Student: The target is adenylate kinase from Nitrososphaerota: MIVVTGSPGTGKHSVSDVLSGMLGLPVLDINGIASGAGLAGPGGVDTDLLRGQVRGRDGIAVGHLAPYVVDDPEAAVILRRSPYELERVYGGRGYDRAKISENVAAEILGVVAYEALSRYGEAAVQVDSTGRTAQETAEAAGRCMDGAPGDEVDWLGMVHEAGDIGRFFA

The starting minibinder is: MSKLKELAEFVPEENVEEILRRVRRRREVIRAKIRRLRPDMSEEELEETIDLILRKFVSLLFKRYEPNPDPEAVDKFFELVKEELE

This is the structural model for those sequences.
Amino acid sequence: MIVVTGSPGTGKHSVSDVLSGMLGLPVLDINGIASGAGLAGPGGVDTDLLRGQVRGRDGIAVGHLAPYVVDDPEAAVILRRSPYELERVYGGRGYDRAKISENVAAEILGVVAYEALSRYGEAAVQVDSTGRTAQETAEAAGRCMDGAPGDEVDWLGMVHEAGDIGRFFA
Amino acid sequence: MSKLKELAEFVPEENVEEILRRVRRRREVIRAKIRRLRPDMSEEELEETIDLILRKFVSLLFKRYEPNPDPEAVDKFFELVKEELE
């Protein structure tokens, strides 16, 4: 199993589609599996039950929940994206201001990335999708799966140096 | 009621200790990054900056369990978490 995870708007599905073609593996959309099994509700998703739905399958598990339900991946690709690009992406999706602020702050703080890195250790790599096409990002991910180093990402440092802590955290 | 039991009213009891460990670790990472970028910042300024950022982080963690929380519940949860860090 290969995991593709990251914050909303980092291109998880587009990159997974390209990787699927490169590797000859099916895409397993974790949110779609949760919905189809009736595991998604107002209170969130039962990750123990969702893990049972995913166990023993092979493919590219995609979604921000994938690290909670895939136990021992061959590789985990953590997509990252500039908070400034994400702010624009979320605005284009019609998110209200509170939802934009919440999701951008989550990427700045690395909430999804920290979970995957903490859980998967050496199997996890970060790939920065900022300014890249899905094809370019997938090719970078492929190189990382072949042993190339991942990207170093420090959004909190970037935002602080730009004077934008108040913009995203106030 | 103990502070851990008070926290268990907001998130599942089995998750309380892990949440506290995550917040404590994240707080130290944030502190180190800000201190490196602004070595001249006073302890008071640093703590205020950390609290601003950490409140958002704790809010994000709480929303995993209560997706549409009452703002007062978020504030109370943050204050309980902050007390446990000290």

Tutor: All structures and binding effects here are predictions, and none of these binders has been made or tested.

Student: What does Leu60Ile do? The binder's Leu60, in helix 3, rests against target Glu102 and Ala106.

Tutor: It is predicted to improve binding, so this mutant becomes the working design. Ile60 meets target Ala105, Ala106 and Val111, and its branching near the backbone probably suits that nonpolar patch.

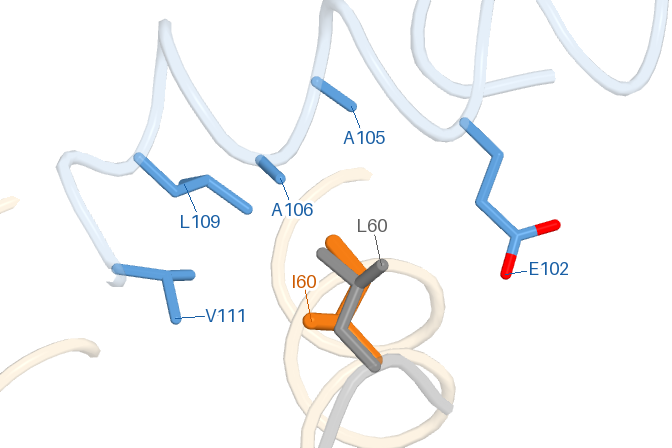
Leu60Ile near Glu102, Ala105, Ala106 and Val111, with the old side chain gray, the new one orange and target residues blue. Each close-up shows one of several predicted models, with close polar atoms joined by dashes; the discussion ignores those that don't recur across predictions.

Student: What about Ile53Leu, Ile60Asn and Lys63Ala together? Ile53 touches target Ile165 and Phe169, Ile60 covers that patch, and Lys63 forms a salt bridge with target Glu102.

Tutor: They are predicted to destabilize the complex severely, leaving no reliable binding mode. A polar asparagine on a greasy patch and a lost charge pair are both plausible causes.

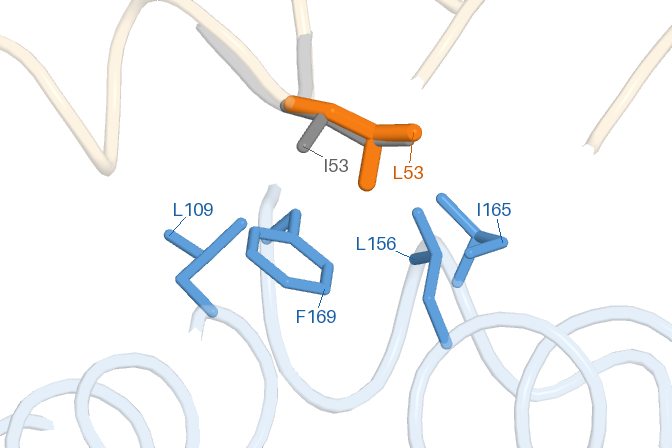
Ile53Leu, overlaid on the earlier pose, near target Leu109, Ile165 and Phe169.

Student: And Lys3Met, Arg38Lys and Lys56Met? Lys3 has no lasting target contact, Arg38 in the loop touches target His160, and Lys56 lies along target Ala105 and Phe169.

Tutor: Expect these to hurt badly. The binder's placement becomes uncertain, and no single change can be blamed.

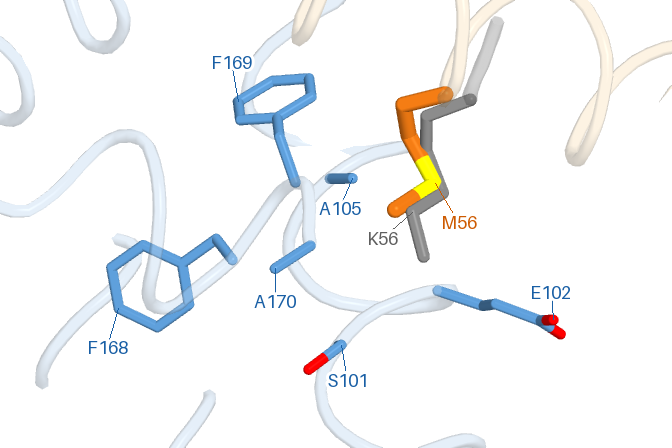
Lys56Met near target Ser101, Ala105 and Phe169.

Student: Suppose we combine Arg25Phe, Ile30Pro and Lys56Tyr. In helix 2, Arg25 grazes target Tyr114 and Ile30 touches target Leu156.

Tutor: Predicted binding is greatly impaired, with no trustworthy pose. Proline may disrupt the helix, though Lys56 is also replaced.

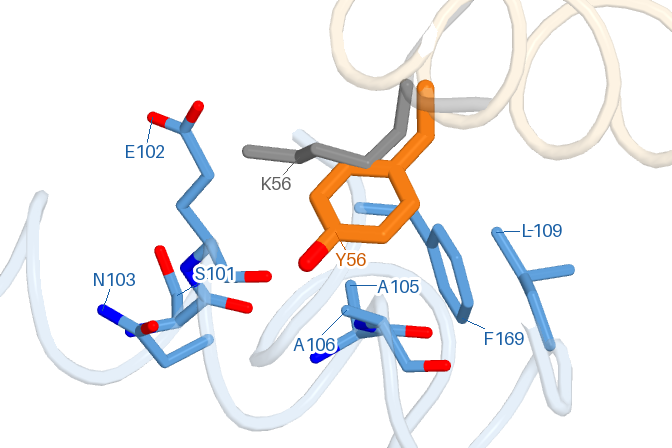
Lys56Tyr, overlaid on the earlier pose, near target Glu102, Ala105 and Phe169.

Student: What does Lys56Leu do alone, beside target Ala105 and Phe169?

Tutor: This one change is predicted to destabilize the complex sharply, and no convincing arrangement emerges. Lysine may fit because it offers both a long nonpolar stem for packing and a charged tip that can stay in water.

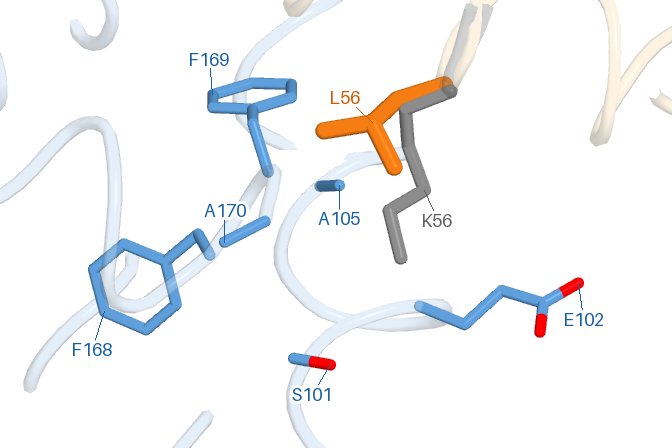
Lys56Leu, overlaid on the earlier pose, near target Ser101, Ala105 and Phe169.

Student: How about Leu37Arg, Arg38Tyr and Leu52Trp? Leu37 contacts target Gly157, His160 and Glu161, Arg38 shares His160, and Leu52 touches target Phe169.

Tutor: The set is expected to hurt greatly and gives no dependable pose. The added bulk could crowd the interface, but the individual effects are unknown.

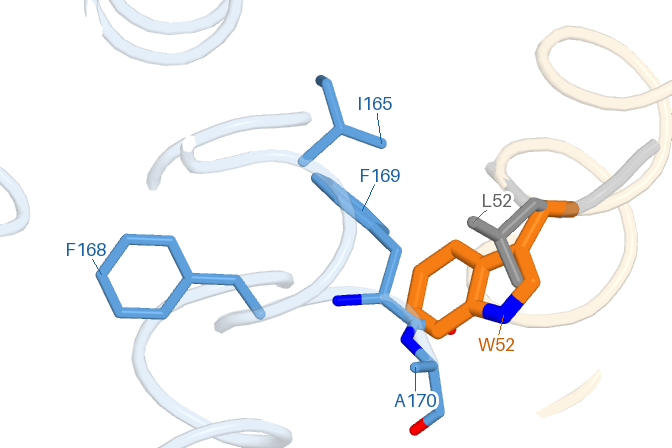
Leu52Trp, overlaid on the earlier pose, near target Phe168, Phe169 and Ala170.

Student: Arg64 in helix 3 makes a salt bridge with target Glu115. What happens with Arg64Leu?

Tutor: It is predicted to impair binding. Leu64 keeps no stable contact, probably because it offers the glutamate neither a charge nor a hydrogen bond.

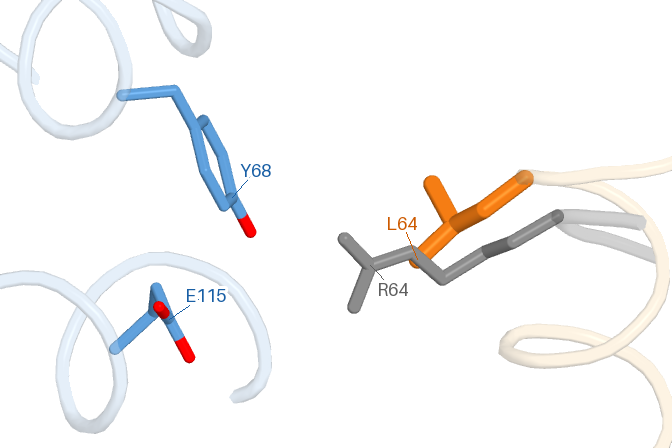
Arg64Leu near target Tyr68 and Glu115.

Student: Consider Lys33Asn, Ile53Val and Lys56Asn. Lys33 pairs with target Asp154 and leans on Leu156, while the other two share target Phe169.

Tutor: The predicted complex is much less stable, and its geometry is unclear. All three side chains shorten and two charges vanish, so several losses may add up.

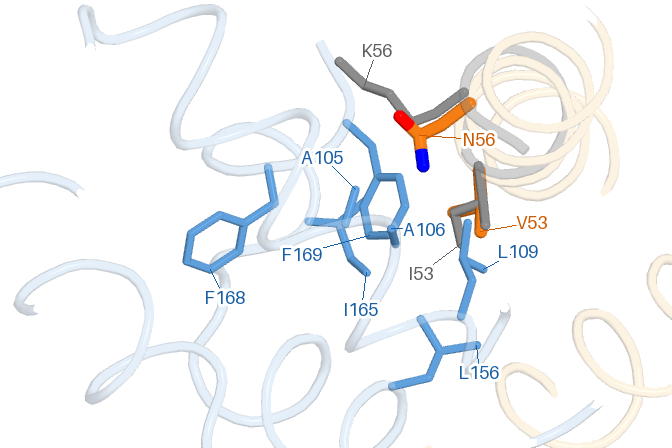
Lys56Asn and Ile53Val, overlaid on the earlier pose, near target Ala105, Ile165 and Phe169.

Student: Ile34 in helix 2 touches target His160. What about Ile34Phe?

Tutor: Predicted binding is essentially unchanged, so the working design keeps Ile34. The ring adds target Leu156, but the binder shifts. Its Lys56 gains a hydrogen bond to target Ser101, while its Lys33 loses target Asp154. These and other exchanges seem to cancel.

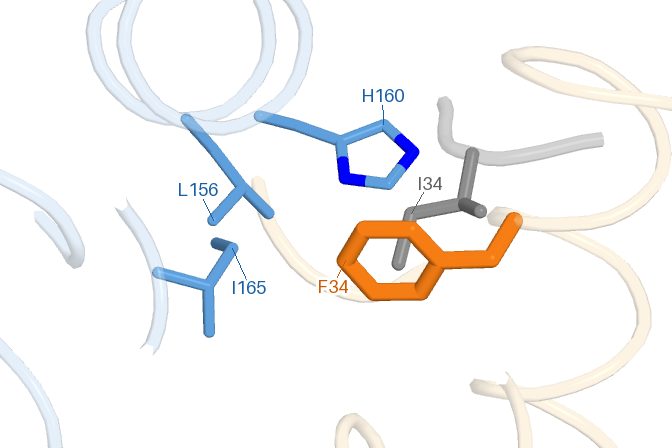
Ile34Phe near target Leu156, His160 and Ile165.

Student: And Ile53Val alone, against target Ile165 and Phe169?

Tutor: That is expected to hurt. Valine touches the same partners, so the contacts don't explain it, though one carbon fewer may mean looser packing.

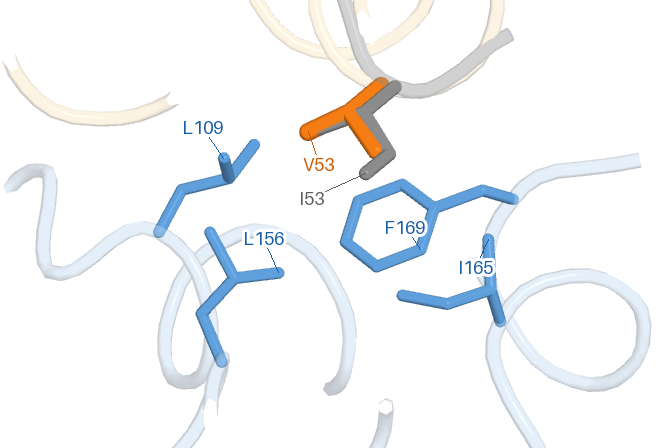
Ile53Val near target Leu109, Ile165 and Phe169.

Student: What of Arg22His, Ile30Val and Leu37Ile? Arg22 in helix 2 touches target Tyr114 and pairs with Glu115. Ile30 meets target Leu156, and Leu37 sits by target Gly157, His160 and Glu161.

Tutor: Together they are predicted to impair binding. Val30 and Ile37 keep their partners, but His22 loses both of its own. That is the likeliest cost, and a new salt bridge from binder Arg36 to target Asp154 apparently cannot offset it.

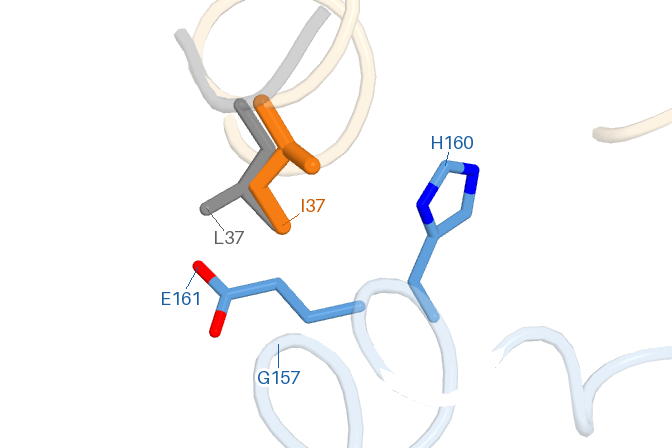
Leu37Ile near target Gly157, His160 and Glu161.

Student: Take Arg21Lys, Ile34Phe and Arg64Gln. Arg21 has no regular partner, Ile34 touches target His160, and Arg64 pairs with target Glu115.

Tutor: This combination is predicted to stabilize the complex and becomes the working design. Phe34 spans target Leu156, His160 and Ile165, Gln64 just brushes target Val111, and Lys21 stays free. The broader packing may contribute, but Ile34Phe alone is neutral in the predictions, so the credit belongs to the set.

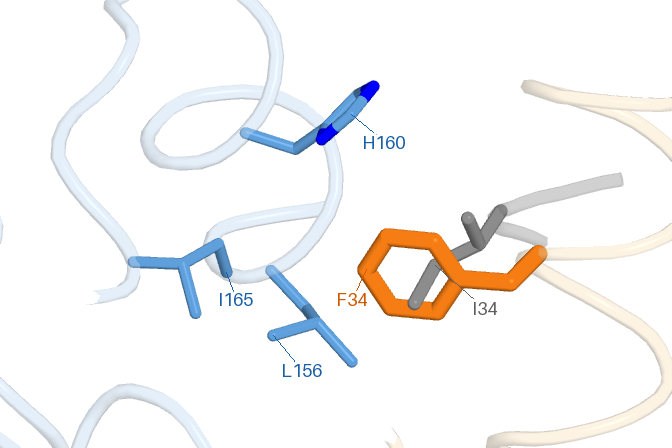
Ile34Phe near target Leu156, His160 and Ile165.

Student: What does Arg22Phe do to this design, where Arg22 pairs with target Glu115?

Tutor: It is predicted to impair binding heavily. Phe22 finds no lasting partner, and binder Leu52 loses target Ala170. The missing salt bridge is the probable cause, as with histidine.

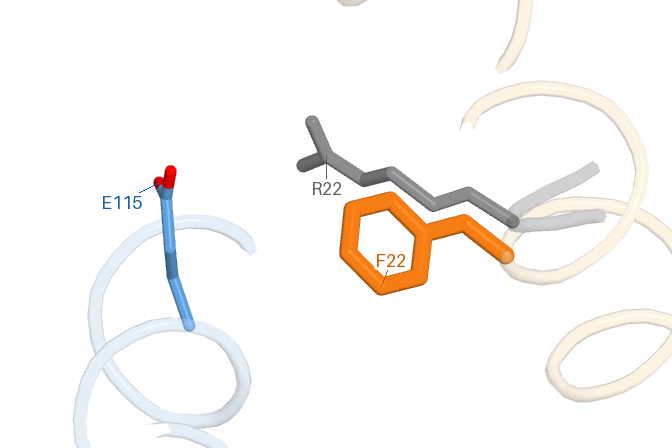
Arg22Phe near target Glu115.

Student: How do Lys33Glu, Phe34Ser and Arg38Glu fare? Lys33 meets target Asp154 and Leu156, Phe34 has its broad contact, and Arg38 touches target His160.

Tutor: They are expected to hurt. Glu33 puts a negative charge beside target Asp154. Ser34 hydrogen-bonds to target His160 but gives up Leu156 and Ile165, while Glu38 still touches the histidine. Repulsion and lost packing may both matter.

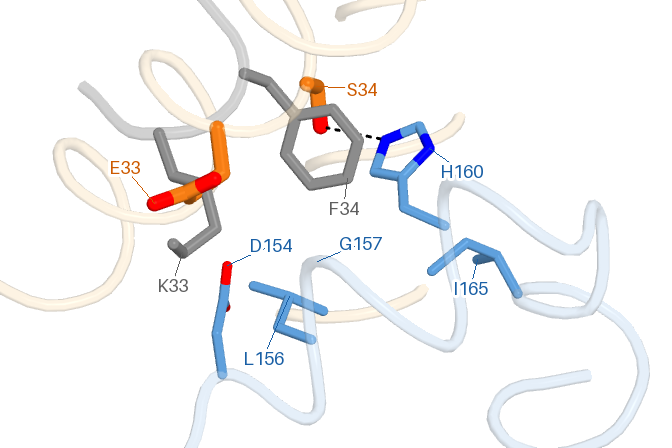
Phe34Ser and Lys33Glu near target Asp154, Leu156 and His160.

Student: And Arg22Tyr, Lys33Gln and Phe34Leu? These replace the partners of target Glu115 and Asp154, plus the ring against target His160.

Tutor: The prediction is a strongly destabilized complex with no credible pose. Removing two salt bridges at once could explain it, though the smaller Leu34 may share the blame.

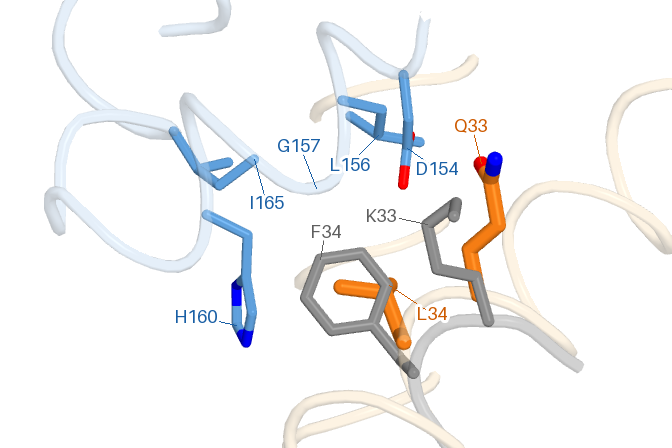
Lys33Gln and Phe34Leu near target Asp154, Leu156 and His160.

Student: Arg26 in helix 2 hydrogen-bonds to the backbone of target Leu109 and touches Tyr114. What about Arg26Thr?

Tutor: Binding is predicted to improve, and this becomes the working design. Thr26 itself has no persistent contact. However, binder Arg22 now touches target Tyr114, Ile53 reaches target Leu109, and Gln64 hydrogen-bonds to target Glu115. The shorter side chain may give those residues room to settle.

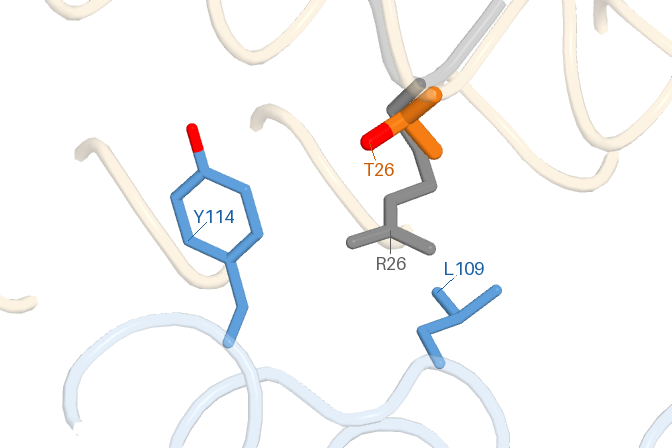
Arg26Thr near target Leu109 and Tyr114.

Student: What does Arg22Phe do with Thr26 present? Arg22 now pairs with target Glu115, touches Tyr114 and hydrogen-bonds to the Val111 backbone.

Tutor: It is expected to hurt considerably. Phe22 keeps only target Tyr114, and binder Ile60 loses target Val111. Packing by a ring apparently cannot replace arginine's polar bonds.

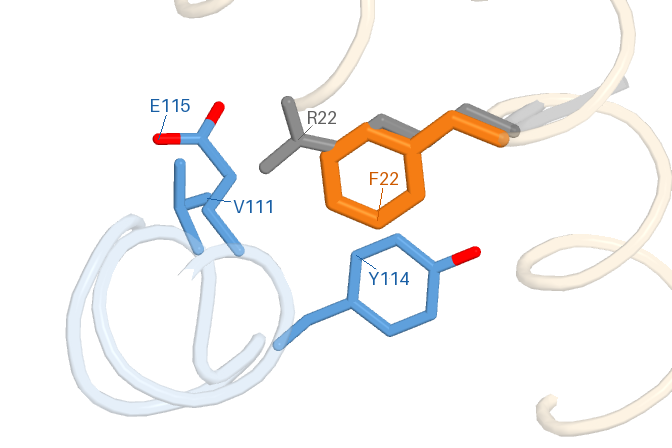
Arg22Phe near target Val111, Tyr114 and Glu115.

Student: Which design comes out best?

Tutor: The one with Arg21Lys, Arg26Thr, Ile34Phe, Leu60Ile and Arg64Gln, predicted to bind far better than the start: MSKLKELAEFVPEENVEEILKRVRRTREVIRAKFRRLRPDMSEEELEETIDLILRKFVSILFKQYEPNPDPEAVDKFFELVKEELE

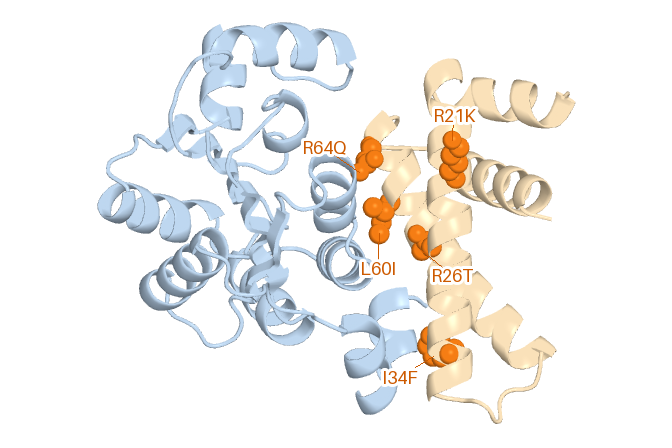
The final complex, with the target pale blue, the binder pale orange and side chains that differ from the start as orange spheres.

Student: So what does this target want from a binder?

Tutor: The predictions favor nonpolar packing flanked by charged partners. In binder helix 3, Ile60 fits target Ala105, Ala106 and Val111, and Ile53 meets target Leu109 and Phe169. Leu52 and Phe57 extend that surface, though neither is varied alone. Lys56 lays its stem along target Ala105 and Phe169 and hydrogen-bonds to Ser101.

In helix 2, the clearest preference is for Arg22 opposite target Glu115. Binder Phe34, Leu37 and Arg38 gather around target His160, and the short Thr26 is favored over arginine. With less direct support, binder Lys33 and Lys63 suit target Asp154 and Glu102, and the polar Gln64 suits target Glu115.

The predictions argue against phenylalanine at binder position 22, leucine at 56 or 64, and valine at 53. Proline within helix 2 and an acidic residue facing target Asp154 also look unfavorable, though each appears only alongside other changes.